# Mutations in a minibinder against a UBC core domain-containing protein

Target, a eukaryotic UBC core domain-containing protein: MLWNAVIFGPDDTPWDGGTFKLTLHFAEDYPNKPPTVRFVSRMFHPNIYADGSICLDILQNQWSPIYDAAAILTSIQSLLCDPNPNSPANSEAARLFSENKREYNRRVREIVEQSWTAD

Starting minibinder: DEEEEDDEEEEEEFRRLVEEMVREIREYLRELRRKGARVNLTIAYDEDDNGKLRVLLISTNPNAEELYRAIKSVNDKFDITAIYIKRKR

Folding the sequences together gives this model.
């Protein structure tokens, strides 16, 4: 089963105004295993790989069958606001987040503008 | 052959409808925030076995039903079959 999702960029963040498309693939073993979740939109974030996959504990070893799509998406939206510096999936984004927040925010705002273009 | 071409046209029309819905929701959200609303929003959607759009709306706004009605009134040309609204998430 495949779901599409759009996370709208959180208020009071550089992500504001963005429309970030994701896919959620629920395999036969769901909910015993997490769905596969991937950004379709281009992202620039410390915990999101270039291919759109997401480094997030509830999608990996902290999964629980009680999580539903709303919990997953809310956690990912929170991850946009609050990157985990100890689990980098994008080293350039992680470096900028920790060492040059102004440039990090500028790069994120470019990603927001890119999210508005229909693929 | 004929069946495959019809399915591709229907999928393309569905995709364009969804993209239009996303753009309209983005514009409405921008307007709400300009007026001072504190709202974060996510949508999830899929096609059911009949090709019908199912939509889950996830909002942190405590007046989520009002937000739903406002979004629906802007997006009245879309067929939304399911809405889920969740506070503070």
């Amino acid at each position: 089963m495949l779901w599409n999702a759009v996370i709208f960029g959180p208020d009071d963040t550089p992500w504001d105004g963005g429309t970030f498309k994701l896919t959620l693939h629920f395999a036969e073993d769901y909910p015993n295993k997490p769905p596969t979740v991937r950004f379709v939109s281009r992202m620039f974030h410390p915990n999101i790989y270039a291919d759109g996959s997401i480094c997030l504990d509830i999608l990996q070893n902290q999964w629980s069958p009680i999580y539903d799509a709303a919990a997953i998406l809310t956690s990912i939206q929170s991850l946009l606001c609050d990157p985990n510096p100890n689990s980098p999936a994008n080293s350039e984004a992680a470096r900028l987040f920790s060492e040059n927040k102004r440039e990090y925010n500028r790069r994120v705002r470019e990603i927001v503008e890119q999210s508005w273009t229909a693929d | 052959d004929e069946e495959e071409e019809d399915d591709e046209e229907e999928e393309e029309e569905f995709r364009r409808l969804v993209e239009e819905m996303v753009r309209e929701i983005r514009e409405y959200l921008r307007e709400l925030r300009r007026k001072g609303a504190r709202v974060n929003l996510t949508i999830a959607y899929d096609e059911d076995d009949n090709g019908k759009l199912r939509v889950l709306l996830i909002s942190t706004n405590p007046n989520a039903e009002e937000l739903y009605r406002a979004i629906k009134s802007v997006n009245d040309k879309f067929d939304i079959t399911a809405i889920y609204i969740k506070r503070k998430r």

All structures and changes in binding described here came from computation, not from measurement.

## I25P and N40S

Following I25P and N40S, the complex showed severely impaired predicted binding relative to the starting design, which remained the incumbent. Binder I25, in the first helix, had rested against target F8, while loop residue N40 had contacted target P10 and hydrogen-bonded to the D11 backbone. The mutant could not be placed reliably. Proline may have disrupted the helix, although the serine could also have contributed.

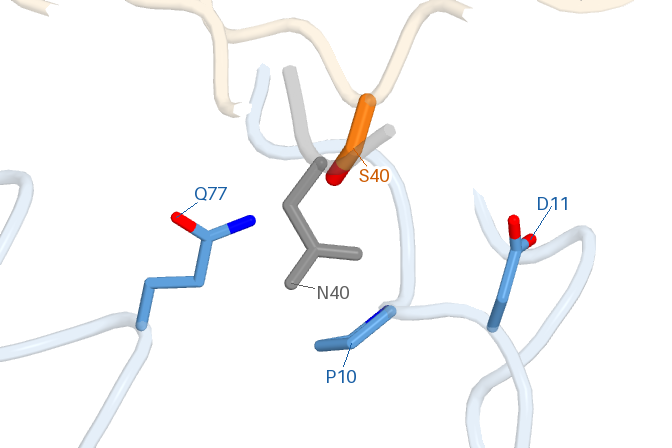
N40S near target P10, D11 and Q77, with the old side chain gray, the new one orange and target residues blue. These views use one predicted model apiece and draw its polar contacts as dashes; only those that persist from model to model count as bonds in the text.

## N40Y and T42Y

Predicted affinity following N40Y and T42Y, with the incumbent as reference, decreased sharply. Binder T42, in the first strand, had lain against target I7 and L73, close to the loop contacts of N40. No dependable binding geometry emerged, possibly because the aromatic rings crowded this stretch of the interface.

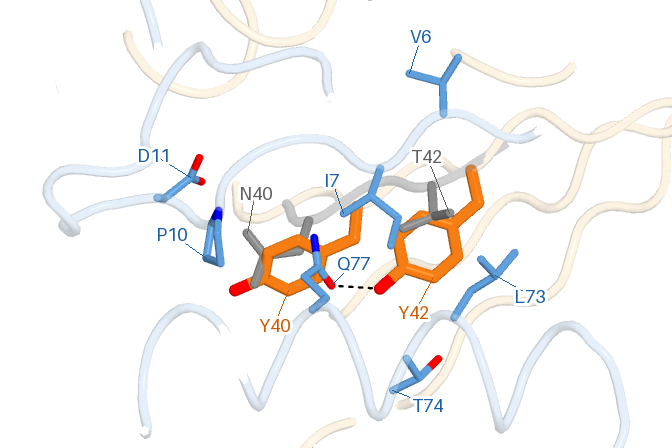
T42Y and N40Y with target I7, P10, D11 and L73.

## V39Y and Y45D

With V39Y and Y45D, the binder was predicted to engage the target far less readily. Binder loop residue V39 had only grazed target D11, whereas strand residue Y45 had met target N4 through both packing and a backbone hydrogen bond. The mutant's placement was uncertain. Aspartate favors strands poorly and may have weakened that pairing, but its effect was not isolated.

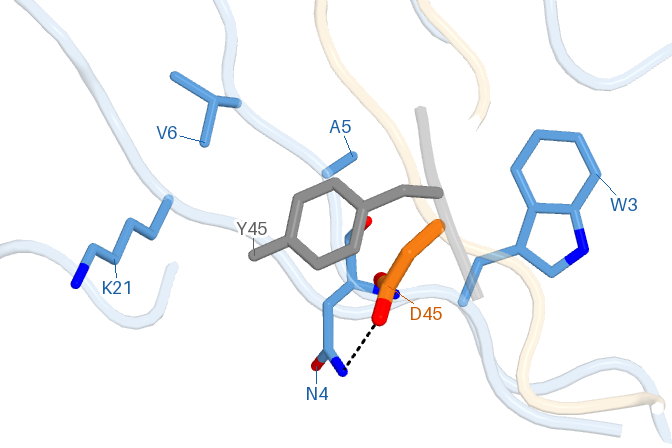
Y45D with target W3, N4 and V6.

## A44I and Y45H

The variant combining A44I and Y45H was judged inconsequential for predicted binding. In the binder's first strand, isoleucine kept the alanine's contact with target W3 and also reached L73. Histidine preserved both the backbone bond and the packing with target N4, suggesting that another flat ring could replace tyrosine.

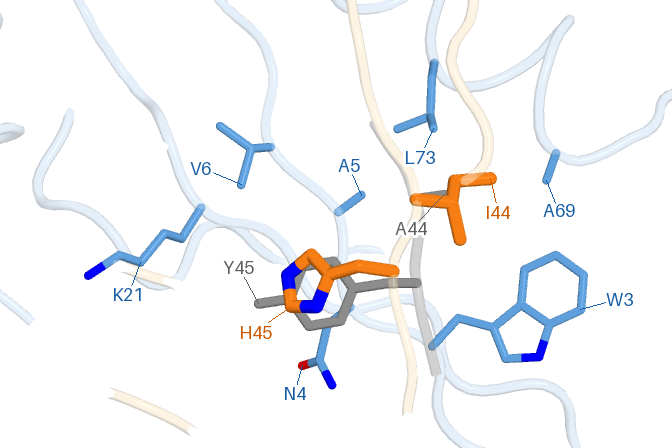
A44I and Y45H with target W3, N4 and L73.

## R23K and L29Y

After R23K and L29Y, modelled binding was greatly impaired. Both sites lay in the binder's first helix, where position 23 made no lasting target contact with either residue. Y29 still met target F8, as leucine had, but binder V22 lost F8, and binder R33 and N40 lost their hydrogen bonds to the target backbone at G9 and D11. The bulkier tyrosine plausibly displaced its neighbors.

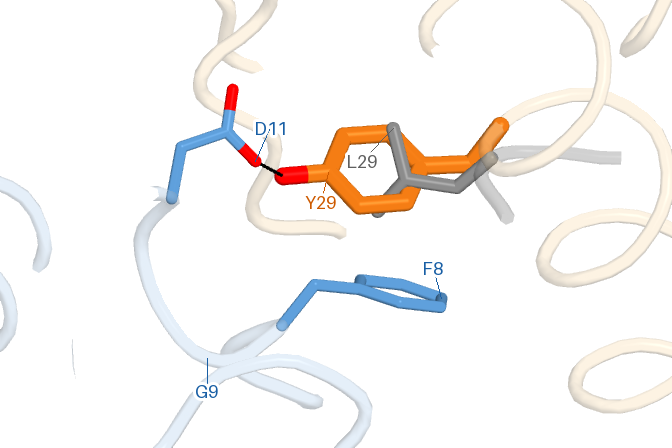
L29Y with target F8, G9 and D11.

## R23A and L56F

Expected affinity following R23A and L56F stayed near that of the incumbent. Binder position 23 again lay off the interface, and in the second strand phenylalanine lost the leucine's marginal contact with target W3. Elsewhere, binder T60 gained contact with target T74, while binder R38 lost its salt bridge to target D11. Neither mutated side chain appeared essential.

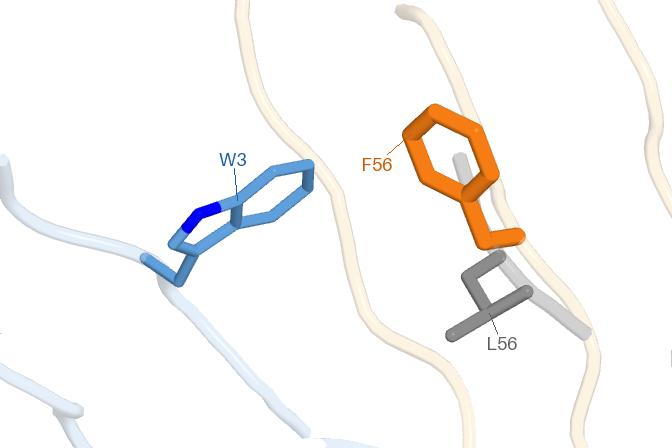
L56F beside target W3.

## Y45R and I58Y

Carrying Y45R and I58Y, the binder was expected to bind much less readily. Binder Y45 had paired with target N4, and I58, in the second strand, had contacted the target helix at A70 and L73. No reliable complex was obtained. Removing the ring at 45 or forcing one against the helix at 58 could each have been responsible.

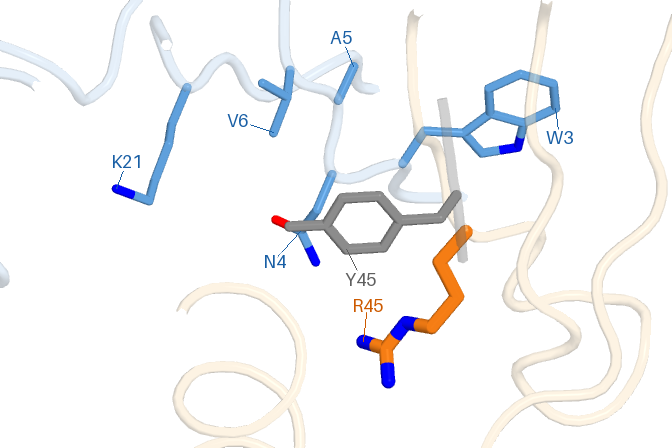
Y45R with target W3, N4 and V6.

## I25T and D46S

The I25T and D46S mutant proved essentially neutral in the predictions. Threonine maintained the binder helix's contact with target F8, and serine, in the first strand, stayed against target W3 as aspartate had. Binder I43 lost its packing with target V6. A smaller β-branched residue thus seemed acceptable at 25, and the negative charge at 46 dispensable.

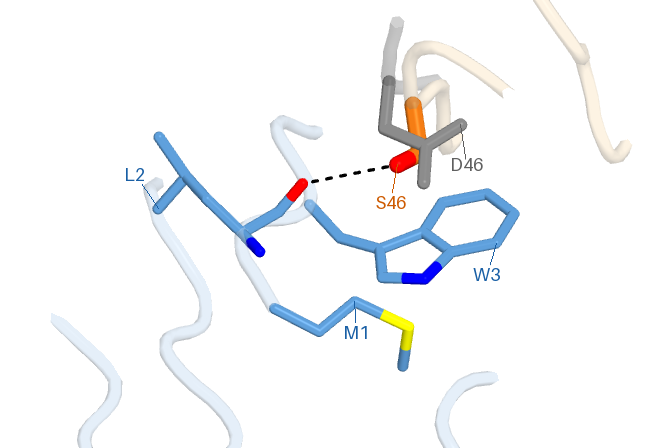
D46S with target M1, L2 and W3.

## R33K and A44L

Following R33K and A44L, the complex showed little change in computed binding. In the binder helix, lysine kept the salt bridge to target D16 and lay against that residue, but gave up arginine's G9 backbone bond and D11 contact. L44 added target L73 to the existing W3 contact. Binder V39 gained a backbone hydrogen bond to target D11 as R38 lost its salt bridge there, so gains and losses may have balanced.

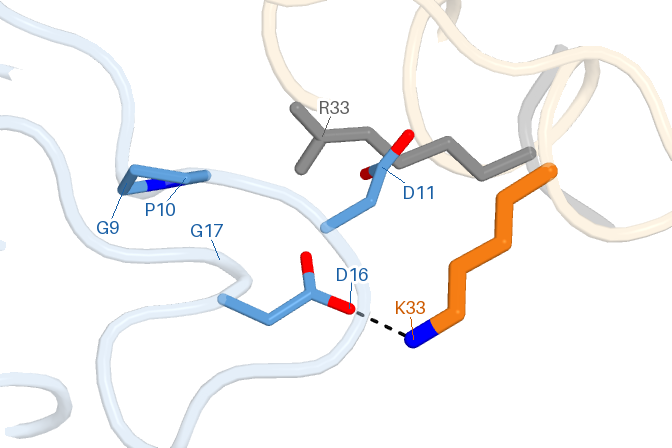
R33K with target G9, D11 and D16.

## A44G and L56Y

Predicted affinity following A44G and L56Y was roughly maintained against the incumbent. Glycine left binder position 44 only brushing target W3, N4 and A5, while Y56 made fuller contact with W3 than leucine had, perhaps compensating. The salt bridge from binder R38 to target D11 again disappeared without evident cost.

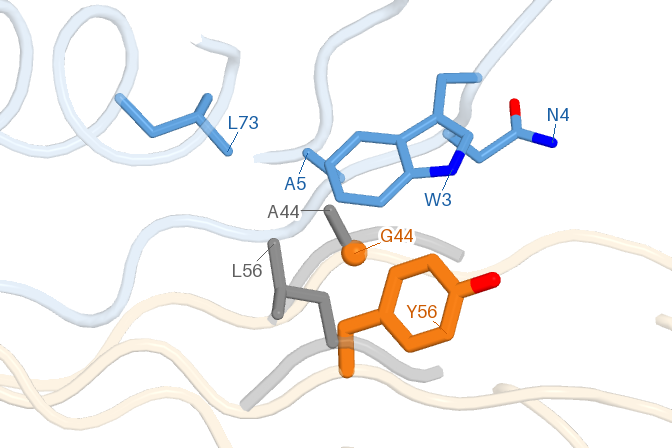
A44G and L56Y with target W3, N4 and A5.

## I25M and N40V

Once I25M and N40V were introduced, the binder was predicted to bind far less readily. The mutant had no trustworthy placement, leaving the fate of the original contacts with target F8, P10 and D11 unknown. Valine cannot form side-chain hydrogen bonds, and methionine might have fitted poorly beside F8. Every replacement of binder N40 so far had accompanied a large loss, though always with a second mutation.

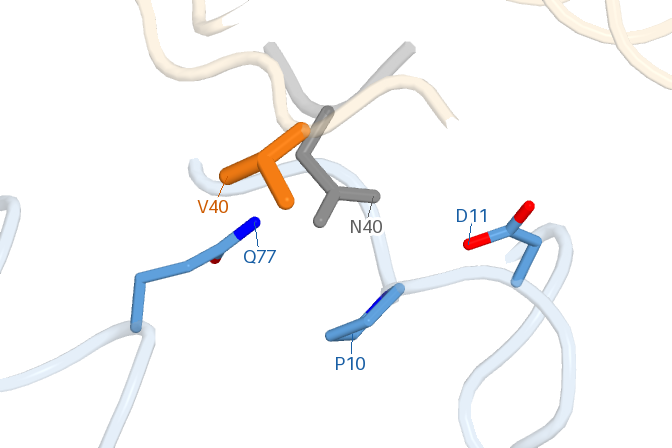
N40V with target P10, D11 and Q77.

## A44I and D46I

The A44I and D46I variant was predicted to be strongly detrimental. Both original binder residues had contacted target W3, and the mutant could not be positioned with confidence. Because A44I had been tolerated alongside Y45H, suspicion fell on I46 or on having both branched side chains on one face of the strand. The contacts offered no further explanation.

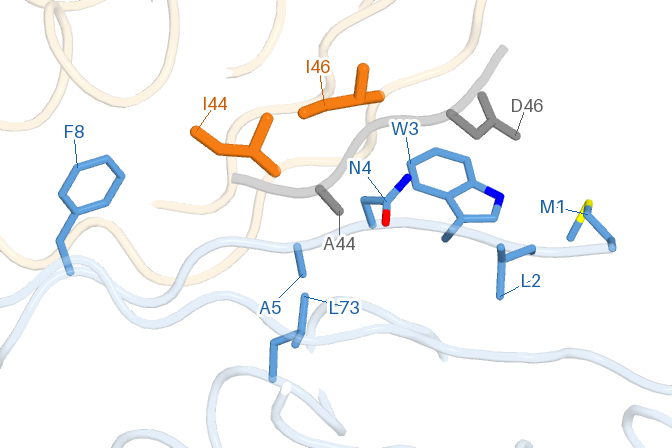
A44I and D46I, laid onto the earlier design's pose, with target M1, W3 and L73.

## R38N and D46Y

After R38N and D46Y, modelled binding was about unchanged. Asparagine reduced the binder loop's salt bridge with target D11 to a glancing contact. Y46 lay against target W3 as aspartate had, and binder I85 gained contact with target A70. Position 46 evidently had room for a large side chain, and the charge at 38 seemed expendable.

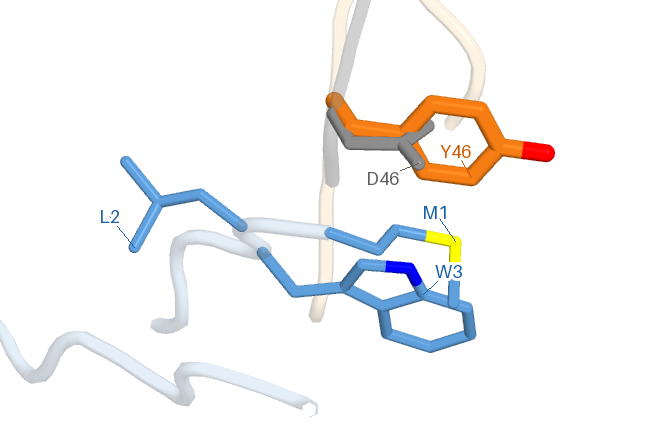
D46Y with target M1, L2 and W3.

## R38K and Y45T

Computed affinity following R38K and Y45T decreased relative to the incumbent. Lysine moved the binder's salt bridge from target D11 to D12, and binder R33 gained packing with target D16. T45 retained the backbone bond to target N4 but no longer packed against it. Since the R38 bridge had been lost harmlessly before, the missing ring at 45 was the likelier cause.

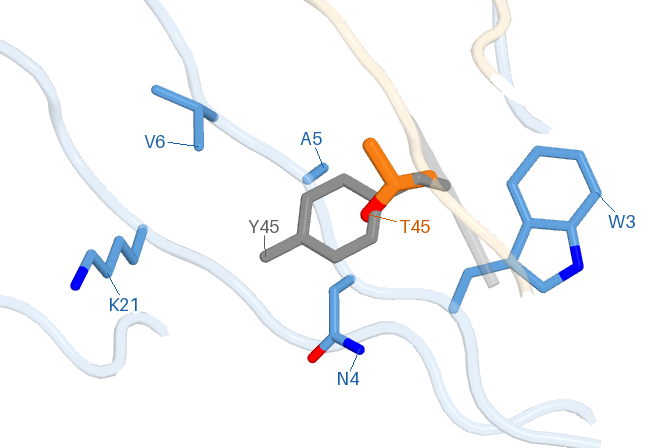
Y45T with target W3, N4 and V6.

## V22I and D46R

With V22I and D46R, the binder was predicted to bind more readily, and this mutant became the incumbent. In the binder helix, isoleucine met the same target residues as valine, namely V6, F8 and T19, perhaps filling the space more completely. R46 kept target W3 and extended to M1, presumably through its long side chain. The gain could not be divided between the mutations.

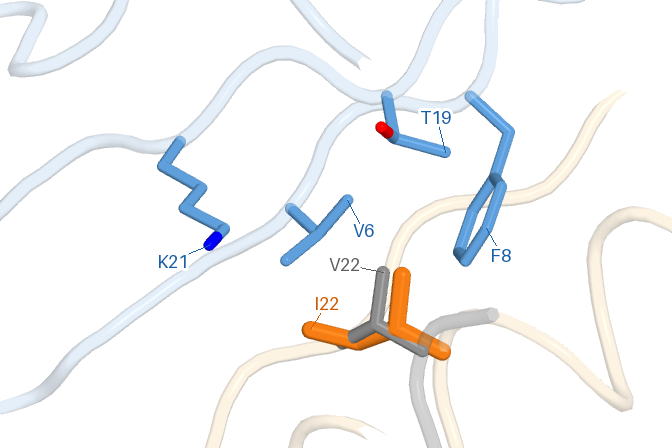
V22I with target V6, F8 and T19.

## R26L and I83L

The R26L and I83L variant was strongly detrimental to predicted binding compared with the new incumbent. In the binder helix, leucine kept target T19 but lost arginine's contacts with F8 and W116. In the third strand, L83 lost a faint contact with target A70. Binder I22 and I25 also left F8, and R33 lost its bond to the target G9 backbone. New contacts from binder R38, V39 and I58, to target D11, F8 and L73 respectively, did not compensate. The long arginine had probably helped seat the helix.

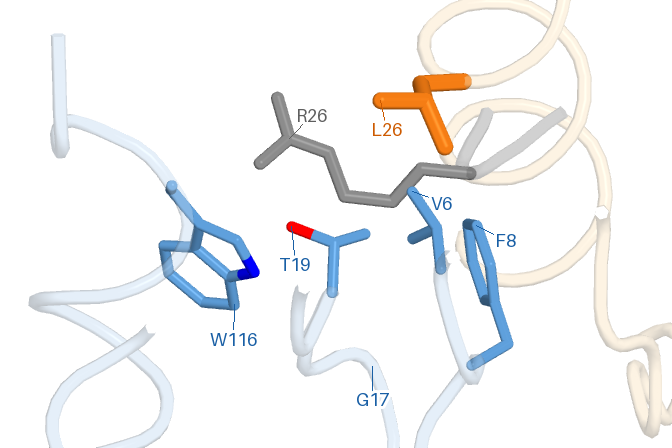
R26L with target F8, T19 and W116.

## N40R and L41I

Following N40R and L41I, the complex showed greatly improved predicted binding, and both mutations were carried into a new incumbent. Binder R40 preserved the contact with target P10 and the D11 backbone bond, adding a salt bridge to D11 and packing against Q77. I41, in the first strand, retained leucine's backbone pairing and packing with target F8 and gained a backbone hydrogen bond to Q77. Binder T42 also reached Q77, and R33 settled against target D16.

Unlike serine, tyrosine or valine, arginine offered both reach and a charge complementary to this acidic loop. That may explain the gain, although strand-favoring isoleucine could have shared in it.

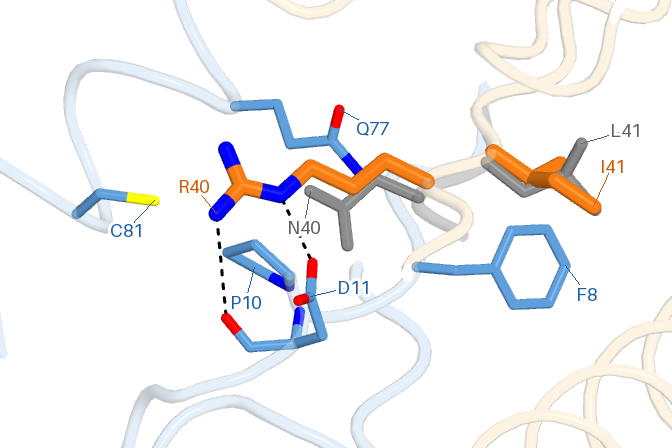
N40R and L41I with target F8, P10, D11 and Q77.

## T42I and I43L

Expected affinity following T42I and I43L, with the incumbent as reference, was about maintained, and neither mutation was retained. Binder I42 contacted target I7, L73 and Q77 just as threonine had, suggesting that its hydroxyl was unnecessary. L43 kept the backbone bond to target V6 but lost packing with V6 and F8, while binder R26 gained contact with F8.

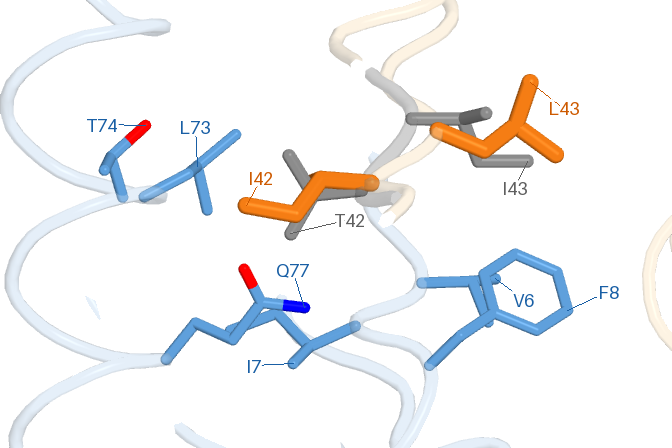
T42I and I43L with target V6, I7, F8 and L73.

## The final design and what the predictions favored

The best design carried V22I, N40R, L41I and D46R. It had a confidently modelled interface and was predicted to bind far better than the starting design.

Final minibinder: DEEEEDDEEEEEEFRRLVEEMIREIREYLRELRRKGARVRITIAYREDDNGKLRVLLISTNPNAEELYRAIKSVNDKFDITAIYIKRKR

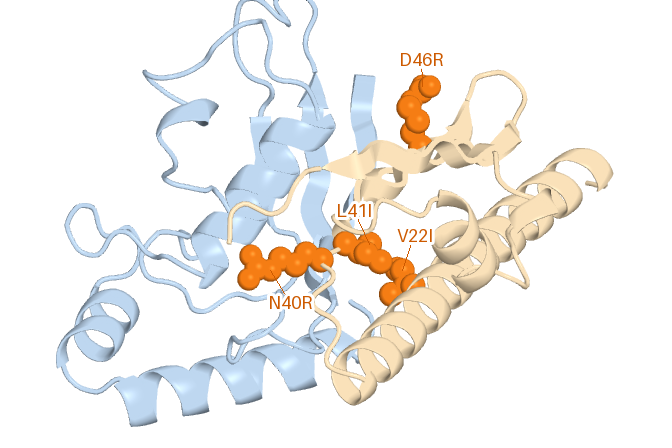
The whole final complex, with the target pale blue, the binder pale orange and side chains differing from the start as orange spheres.

The predictions favored a binder strand paired through residues 41, 43 and 45 with the target backbone at F8, V6 and N4. Aliphatic side chains at binder 22, 25, 29, 41 and 43 surrounded target F8, and arginine at 26 reached target T19 and W116. Compact β-branched residues suited binder 42, and a ring, tyrosine or histidine, suited 45.

Positive charge was favored facing the target's acidic loop, with binder R40 at D11 and arginine or lysine at 33 beside D16, whereas the R38 bridge was dispensable. Binder 44 accepted residues from glycine to leucine, and arginine at 46 spanned target M1 and W3. At the periphery, binder I58, I83 and I85 lined the target helix, while E19, R87 and R89 formed salt bridges with target K21, D11 and D82, respectively.

The predictions disfavored mutants with tyrosine at binder 29, 42 or 58, proline or methionine at 25, leucine at 26, serine, valine or tyrosine at 40, a non-aromatic residue at 45, or isoleucine at both 44 and 46. Because the mutations came in pairs, these preferences for individual positions remained inferences.